# An antibody Fv against a bacterial FHA protein

Target, a bacterial FHA protein or one domain of it: MVLSKVVTTIGKPGVAVASITKRHQGHVLAHVEGPDRPLLNGTPMGESPVPLKHGDRITLAGTEMQFEQG

Starting Fv: VH: QVQLVQSGAEVRKPGASVTVSCKTSGYKFLAFGVVWVRQAPGQGLEWMGVIYPYDSETYFAQKFKGRVTLTRDTSTSTVFMELSSLRSDDTAIYYCAREPTVPGFGAEPTPSIFWGQGTLVTVSS VL: DIVMTQSPLSLPVTPGEAASISCRSSQSLLHSNGYSLLDWYLQKPGQSPQLLIYLASYRDTGVPHRFSGSGSGTEFTLKISRVEAEDVGVYYCMQFLDDLTFGQGTKVEIK

Backbone model:
């Protein structure tokens, strides 16, 4: 499923939130809220937003999701 | 709390430029774009453009291309909007806002946008 | 560009009367997540726009229950069940599926 240009938030406000933004060069993941940074393919992301690729796994507060680009 | 605080009112002559600042707080500055909207006296709201602080990527409404410059300072979490070659019909209140968001599939809906207080820019001879 | 068309543009009301504002988009605002990407804002005189309804039908925190939003896709309605004096101002619908565009505004005033 193709994400729209609008920013999509994932997670639960007050607990853990990340954002996915469709940009010119593809999609970007950013940490918005929560004590721990999201894991991208098992590795904590850094302070800055990071690019996503089809099939990337995102873990947010113990919940794993997979980014799919159609 | 998400807050966007804009710089004060400005007066300019036609042909000059103006810069309005928008200092953000209460959220991760790099995570969201900042949009700019204006409202001329007695008129509706008009989108001007957006800057993404992460990499300074920008998009503009066609009407403003070539006259609007958006920049940011990550150390102060502040966005700057410069409008050049001012005309009298650029007299307006200029608003910054944190860009709208939508929840992911199955997630609970959340409020989408937060506005600055507005900055009056007056262009007169 | 997605064009947003509001009606009516001027809506004089008597306090206690119901009011209804319509908003039509030139394209469907339905996102693949099932939400319509349409917000309603109120701009009271001298103030910045305030969010009332987000995602077509969800009231923002602190917004009185007399405000309700409905619709999906291309046609949306904001209803005020009993207008109060503090409800005067200009109401805007805004789409955010692709950039931002606003309706022309509906000025609600006490007659």
């Amino acid at each position: 499923m193709v994400l729209s240009k609008v920013v999509t938030t994932i997670g639960k406000p007050g607990v853990a939130v990340a954002s996915i933004t469709k940009r010119h060069q593809g999609h970007v993941l950013a940490h918005v809220e929560g004590p721990d940074r999201p894991l991208l393919n098992g590795t904590p992301m850094g302070e800055s937003p990071v690019p996503l690729k089809h099939g990337d796994r995102i873990t947010l507060a113990g919940t794993e999701m997979q980014f799919e680009q159609g | 709390q998400v807050q966007l605080v804009q710089s004060g009112a400005e007066v300019r002559k036609p042909g000059a430029s103006v810069t309005v600042s928008c200092k953000t707080s209460g959220y991760k500055f790099l995570a969201f774009g900042v949009v700019w909207v204006r409202q001329a006296p007695g008129q509706g709201l008009e989108w001007m453009g957006v800057i993404y602080p992460y990499d300074s990527e920008t998009y503009f409404a066609q009407k403003f291309k070539g006259r609007v410059t958006l920049t940011r300072d990550t150390s102060t979490s502040t966005v700057f909007m410069e409008l050049s070659s001012l005309r009298s019909d650029d007299t307006a209140i200029y608003y910054c806002a944190r860009e709208p968001t939508v929840p992911g599939f199955g997630a609970e809906p959340t409020p989408s946008i937060f506005w600055g207080q507005g900055t009056l820019v007056t262009v007169s001879s | 560009d997605i064009v947003m068309t509001q009606s009516p543009l001027s809506l004089p009301v008597t306090p206690g009367e119901a009011a209804s504002i319509s908003c039509r988009s030139s394209q469907s605002l339905l996102h693949s997540n099932g939400y319509s990407l349409l917000d309603w804002y109120l701009q009271k005189p001298g103030q910045s726009p305030q969010l009332l309804i987000y995602l077509a039908s969800y009231r923002d925190t602190g917004v009185p229950h007399r405000f309700s939003g409905s619709g999906s896709g291309t046609e949306f309605t904001l209803k005020i069940s009993r207008v109060e004096a503090e409800d005067v101002g200009v109401y805007y619908c805004m789409q955010f599926l692709d950039d931002l565009t606003f309706g022309q505004g509906t000025k609600v005033e006490i007659k």

The site combines strand residues of the target (T8 to I10, S19 and A30 to E33) with loop residues, including K5 to V7, R23, H24 and E47 to P49. Binder residues carry H: for the heavy chain or L: for the light chain, and target residues have no prefix. Numbering is sequential along each chain.

In the starting design, the backbone of CDR-H3 pairs with that of V7 and T9, while the light chain covers V6. CDR-H1 lies against V7, H31, V32 and P49, and CDR-H2 meets R23 and P49. All structures and outcomes here come from computational prediction, and none is confirmed by experiment. Each round edits the baseline, the best design so far, and is compared with it.

## Around R23, P49 and the target's valines

Round 1 makes the edit H:D55Y, and predicted binding is weaker. The aspartate in CDR-H2 forms a salt bridge with R23, whereas the tyrosine cannot be placed with confidence. Removing a negative charge opposite the arginine is a plausible cause, though there is no reliable geometry to check this against. The starting design remains the baseline.

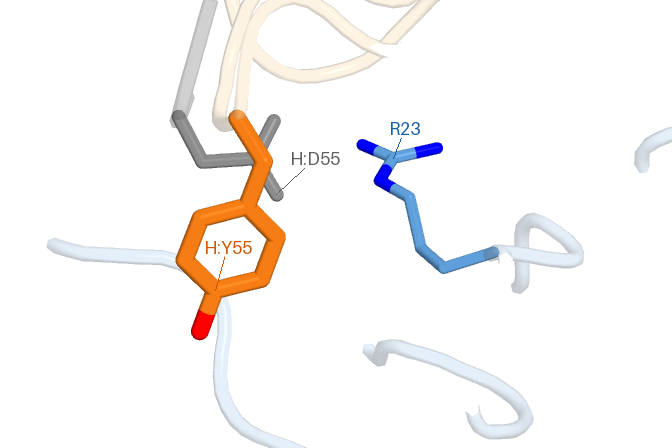
H:D55Y beside target R23, with the old side chain in gray, the new one in orange and the target in blue. Each close-up shows one of several predicted models, with close polar atoms joined by dashes; the discussion ignores those that don't recur across predictions.

Round 2 tries H:L30F in CDR-H1, which leaves predicted binding about the same. Leucine and phenylalanine both rest on P49, and elsewhere H:Y52 picks up a contact with T21. The proline ring seems to accept either nonpolar partner, with no benefit from the larger one. The edit is not kept.

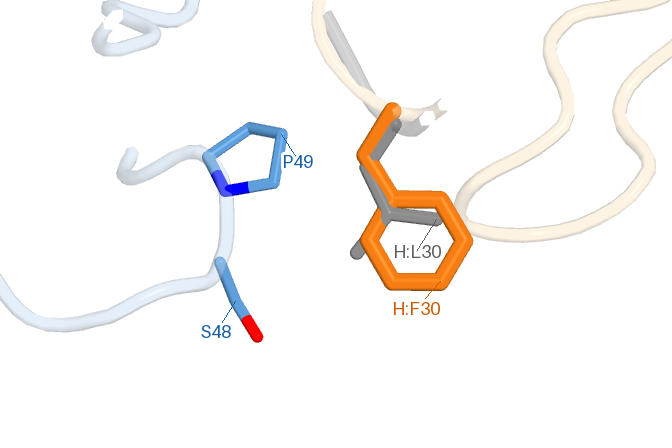
H:L30F with target residues S48 and P49.

With L:L37W in round 3, predicted binding weakens. This CDR-L1 leucine sits against V6, and the tryptophan has no dependable position in the model. An indole may be too large for the space beside the valine, but that is an inference from size alone. L:L37 stays.

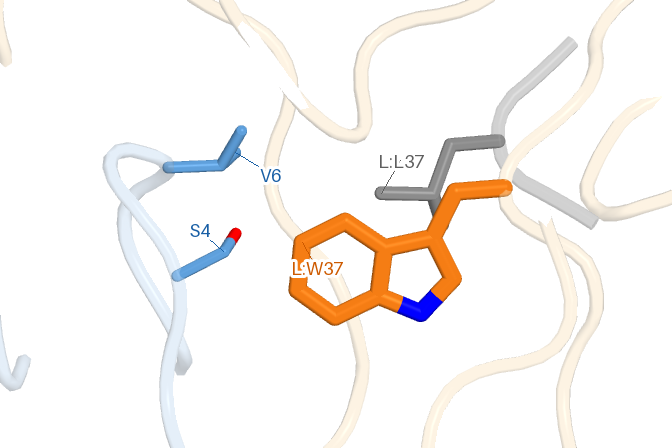
L:L37W with target residues S4 and V6.

Round 4 introduces H:F32L, and predicted binding is much stronger. The leucine touches V7 and V32, just as the phenylalanine does, so the visible differences lie around it. In the same CDR-H1 loop, H:K28 gains a backbone hydrogen bond with V32 and a salt bridge with E47, and H:A31 comes to rest on V32. In CDR-H3, H:V102 loses its contact with T8.

A likely reading is that the smaller side chain still covers both valines while letting the rest of CDR-H1 settle against the target. The design with H:F32L becomes the baseline.

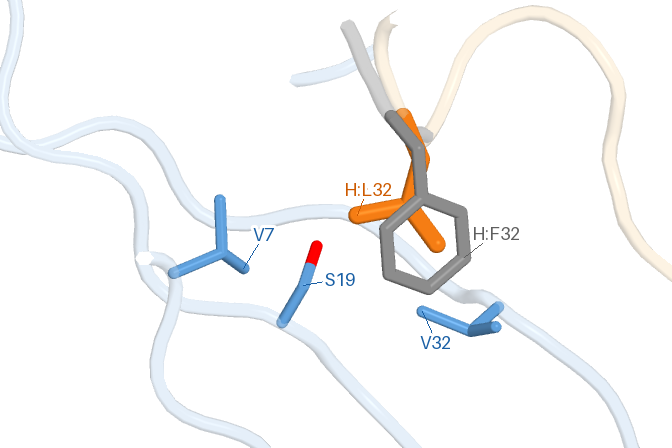
H:F32L with target residues V7, S19 and V32.

## CDR-H3 along V7 to I10, and CDR-H2 at R23

Round 5 tests H:P103L and gives weaker predicted binding. The proline only brushes T8 and T9, and the leucine only brushes T9. Elsewhere, H:Y54 hydrogen-bonds to the P49 backbone, L:S32 meets V2 and L:D98 forms a salt bridge with K5, so the contacts do not explain the decline. Proline restricts the backbone and may help shape CDR-H3 for pairing with the target. It is retained.

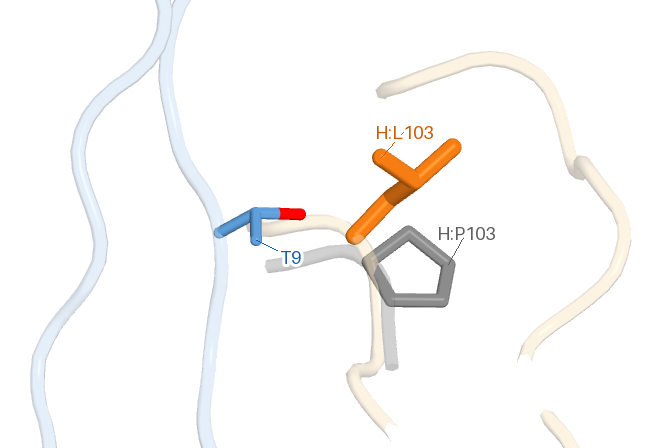
H:P103L next to target T9.

In round 6, H:T101F makes predicted binding much weaker. Both side chains lie against V7 and T9, and the variant adds contacts from H:Y54 to V28, H:A107 to I10 and H:T110 to P13. These scattered additions could mean that the binder shifts to accommodate the ring. A small, beta-branched threonine probably suits this extended stretch better, and a wider footprint need not mean a better fit. The edit is dropped.

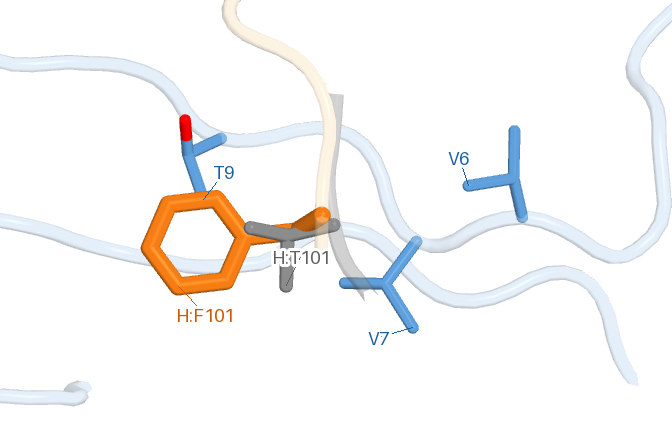
H:T101F with target residues V6, V7 and T9.

Round 7 repeats H:D55Y, now on the baseline carrying H:L32, and predicted binding is again weaker. The salt bridge with R23 disappears, and the tyrosine finds no consistent partner on the target. A new salt bridge between L:D98 and K5 evidently does not make up the difference. The baseline keeps its aspartate.

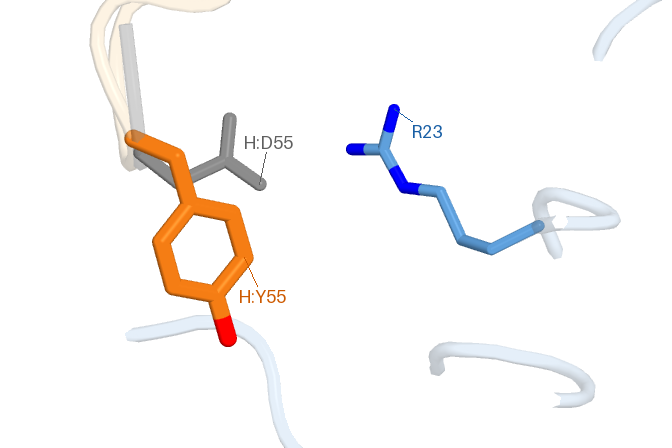
H:D55Y shown with target R23.

Round 8 places H:D55S at the same position, and predicted binding also weakens. Serine is small and polar, yet it only grazes R23 where aspartate forms a salt bridge. Since a small neutral residue and a large one both fall short, the missing charge is a better explanation than crowding. The baseline is unchanged.

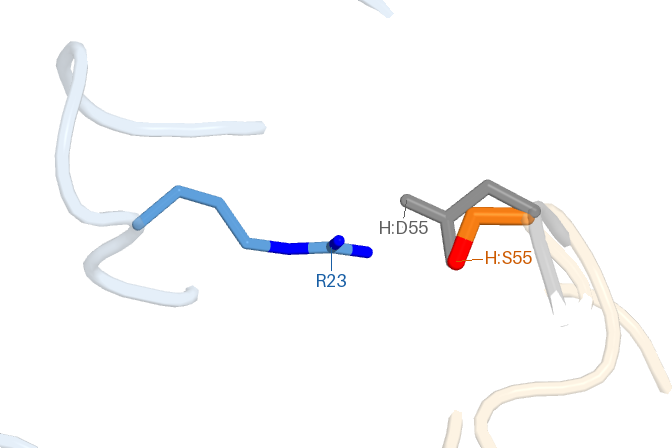
H:D55S shown with target R23.

Round 9 combines H:G26A + H:G104Y, with essentially no change in predicted binding. Position H:26 skims E33 as either glycine or alanine. H:Y104 preserves the backbone hydrogen bond with T9 and lays its ring against M1, T8 and I10, while L:D98 gains the salt bridge with K5. There appears to be room for a side chain at H:104, but the added contacts bring no net benefit in this pair. Neither edit is kept.

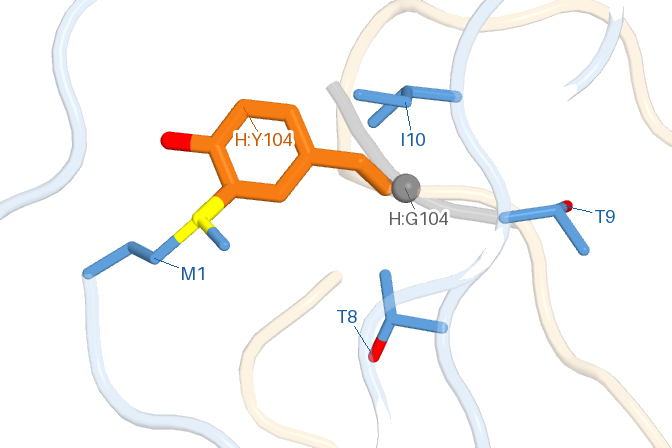
H:G104Y with target residues M1, T8, T9 and I10.

For H:Y54F + H:E57D + H:G104Y in round 10, predicted binding stays level with the baseline. H:F54 covers S48 and P49 as the tyrosine does, and the shorter H:D57 still reaches R23 for a salt bridge. H:Y104 retains the backbone bond with T9 and touches I10, and H:K28 gains packing against E47. The CDR-H2 edits conserve a ring and a negative charge, which may be why the set is tolerated, although opposing effects could also cancel. None is carried forward.

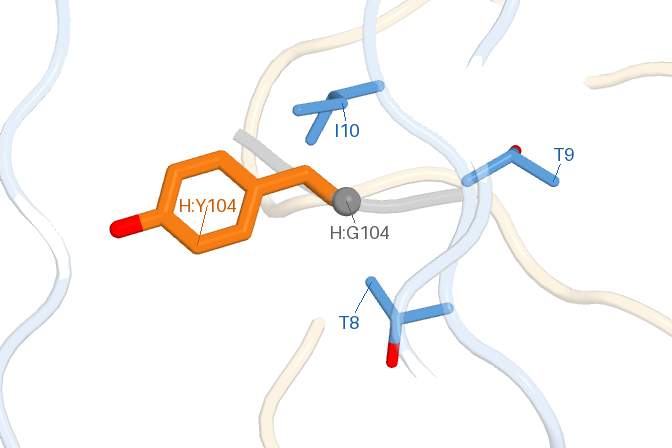
H:G104Y with target residues T8, T9 and I10.

Round 11 makes H:P100G, and predicted binding is weaker. Either residue has only marginal contact with V7, and H:V102 regains its contact with T8, so no lost interaction accounts for the result. Replacing a rigid proline with a flexible glycine may loosen CDR-H3 just before the segment that pairs with the target. H:P100 stays.

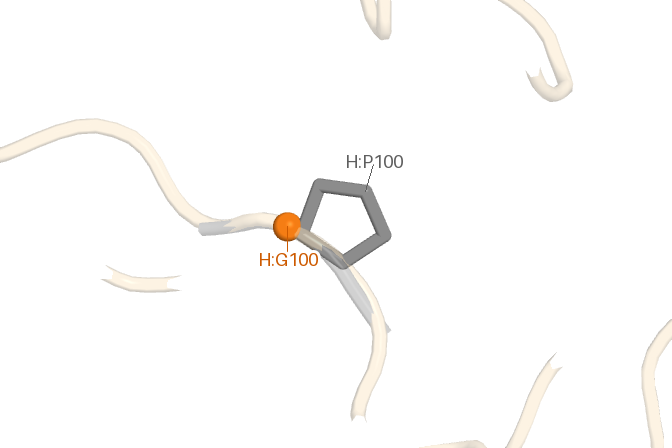
H:P100G, with no target residue near enough to be drawn.

Round 12 brings together H:Y27F + H:D55G + H:P103I, and predicted binding is far weaker. H:Y27 rests on V32, but H:F27 hardly reaches it. H:G55 gives up the salt bridge with R23, and H:I103 trades faint contact with T8 and T9 for faint contact with M1 and T9. Elsewhere, H:Y52 meets T21, the H:Y54 backbone hydrogen-bonds to R23 and H:V102 touches T8.

The earlier single edits at H:55 and H:103 suggest that both positions contribute to the decline, but no edit's share can be separated here. The set is discarded.

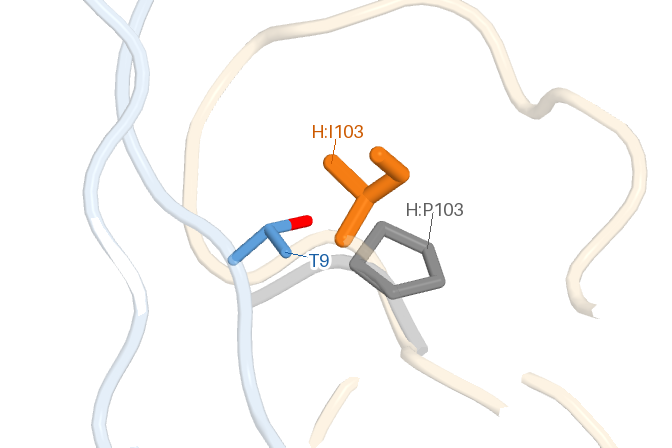
H:P103I next to target T9.

Round 13 reverses a charge with H:D55R, giving weaker predicted binding. The new arginine holds no lasting contact with the target, and its positive charge would be expected to repel R23. Tyrosine, serine and arginine differ widely, but each removes the carboxylate and its salt bridge, which is the simplest common explanation. H:D55 remains.

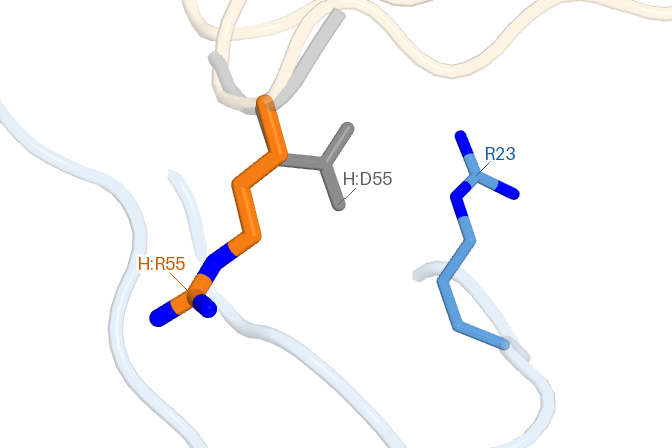
H:D55R shown with target R23.

## Contacts at P49, T9, E47 and K5

Round 14 pairs H:Y54S + H:G104S, and predicted binding is stronger. H:S54 still touches P49 but no longer covers S48, and H:S104 maintains the backbone hydrogen bond with T9. These contacts offer no clear reason for the gain. A smaller residue might ease the approach of CDR-H2 to P49, or serine might steady CDR-H3 better than glycine does. Neither edit is tested alone, so the credit belongs to the pair, and both enter the baseline.

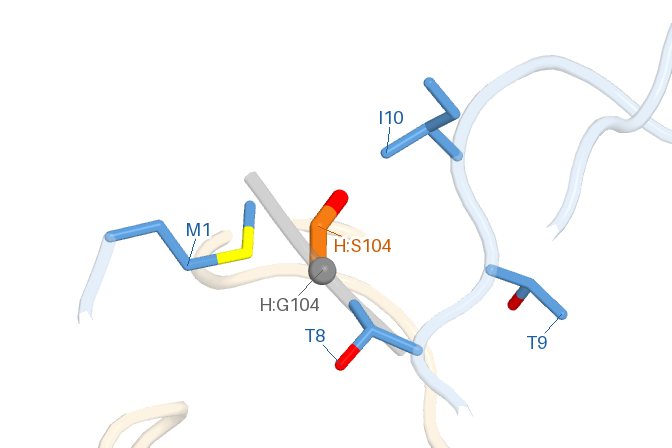
H:G104S with target residues M1, T8, T9 and I10.

After H:K28R in round 15, predicted binding is about the same. Arginine reproduces the lysine's packing against H31 and V32, its backbone bond with V32 and its salt bridge with E47. It adds a hydrogen bond to H31 and loses the packing against E47. Either long, positively charged side chain seems to serve, and the baseline keeps lysine.

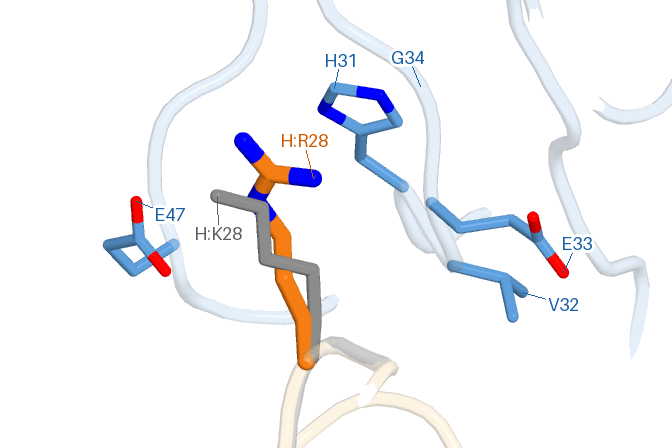
H:K28R with target residues H31, V32, E33, G34 and E47.

Round 16 tests L:D98A in CDR-L3, and predicted binding holds steady. In the current baseline, this aspartate forms a salt bridge with K5. Alanine loses it and only brushes V2 and L3, while H:F105 gains contact with I10. Unlike the bridge from H:D55 to R23, this one appears dispensable, perhaps because it contributes little or because the new packing offsets its loss. The edit is not adopted.

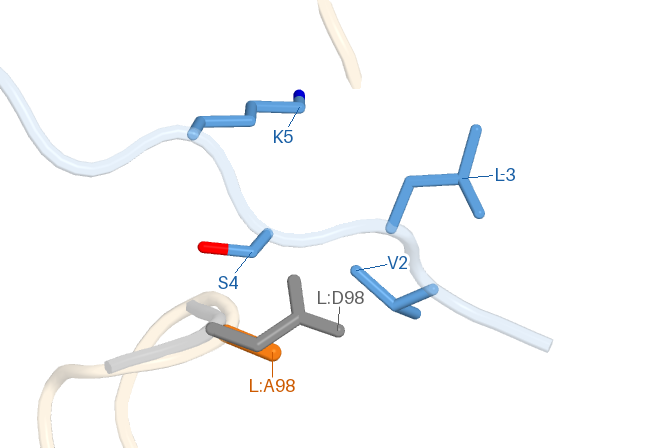
L:D98A with target residues V2, L3, S4 and K5.

## Around R23, H24 and V6

Round 17 applies H:Y52S + H:S54R + H:V102I, and predicted binding is much weaker. At H:52, a serine hydrogen bond to R23 replaces the packing of the tyrosine. H:R54 still meets P49, and H:I102 retains the valine's contact with V6 and its backbone bonds with V7 and T9. Beyond the edited positions, H:E57 loses both its salt bridge with R23 and a hydrogen bond to H24, and H:L32 parts from V32.

Removing a ring and adding a positive charge in CDR-H2 may disturb the arrangement around R23, though the larger isoleucine could also shift the binder. The causes cannot be separated, and the baseline stands.

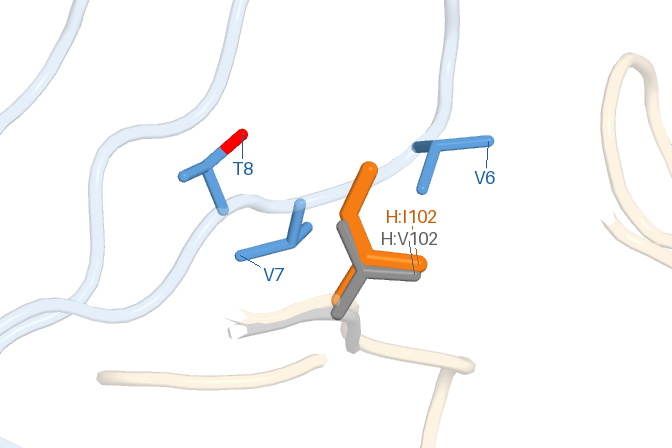
H:V102I with target residues V6, V7 and T8.

Round 18 applies H:V34I + H:F105G + L:L97G, and predicted binding is stronger. Neither H:34 nor H:105 has a consistent contact with the target before or after, and L:97 only skims K5 and V6 in both forms. H:V102 loses a hydrogen bond to T9, although its backbone-to-backbone pairing survives. The contacts do not explain the gain, which may come from changed packing within the Fv or from less bulk on its loops. The edits enter the baseline together, without individual credit.

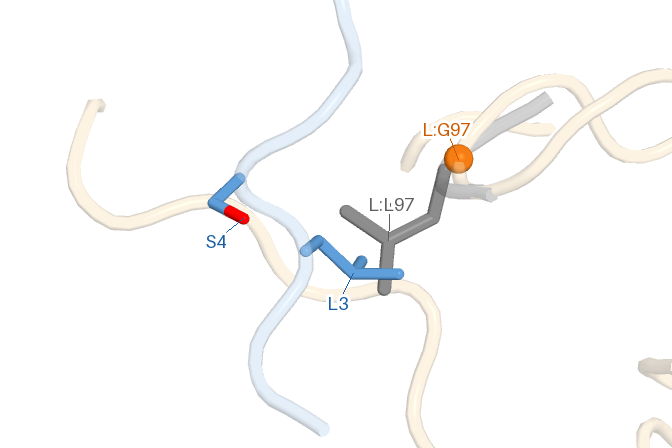
L:L97G with target residues L3 and S4.

## The whole interface

The best design overall is the one from round 18, and its predicted binding is much stronger than that of the starting Fv. It carries H:F32L + H:V34I + H:Y54S + H:G104S + H:F105G + L:L97G, and its interface is modelled with confidence.

Final Fv: VH: QVQLVQSGAEVRKPGASVTVSCKTSGYKFLALGIVWVRQAPGQGLEWMGVIYPSDSETYFAQKFKGRVTLTRDTSTSTVFMELSSLRSDDTAIYYCAREPTVPSGGAEPTPSIFWGQGTLVTVSS VL: DIVMTQSPLSLPVTPGEAASISCRSSQSLLHSNGYSLLDWYLQKPGQSPQLLIYLASYRDTGVPHRFSGSGSGTEFTLKISRVEAEDVGVYYCMQFGDDLTFGQGTKVEIK

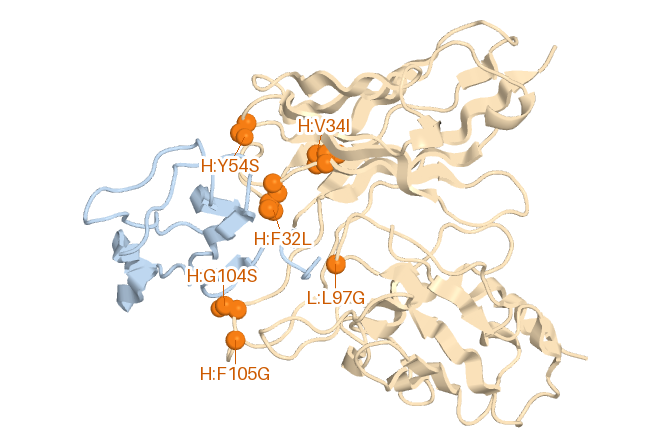
The whole final complex, with the target in pale blue, the binder in pale orange and the side chains that differ from the start as orange spheres.

The predictions favor moderately sized nonpolar side chains against the target's valines. The clearest case is leucine rather than phenylalanine at H:32, against V7 and V32, with H:Y27 and H:A31 also covering V32. At V6, leucine is preferred to tryptophan at L:37, alongside the untested L:F96. At H:28, either lysine or arginine can lie along H31 and V32 and pair with E47.

Along V7 to T9, the favored CDR-H3 makes backbone hydrogen bonds through H:V102 and H:S104, keeps a compact threonine at H:101 and retains the prolines at H:100 and H:103. At R23, the predictions favor aspartate at H:55, accompanied by an acidic residue at H:57 and the ring of H:Y52. The salt bridge from L:D98 to K5 appears optional. Serines at H:54 and H:104 are supported only as a pair, and H:I34, H:G105 and L:G97 only as a group.

The changes to avoid, according to the predictions, are removing or reversing the charge at H:55, replacing the prolines at H:100 and H:103, and placing bulky aromatic rings at H:32, H:101 or L:37.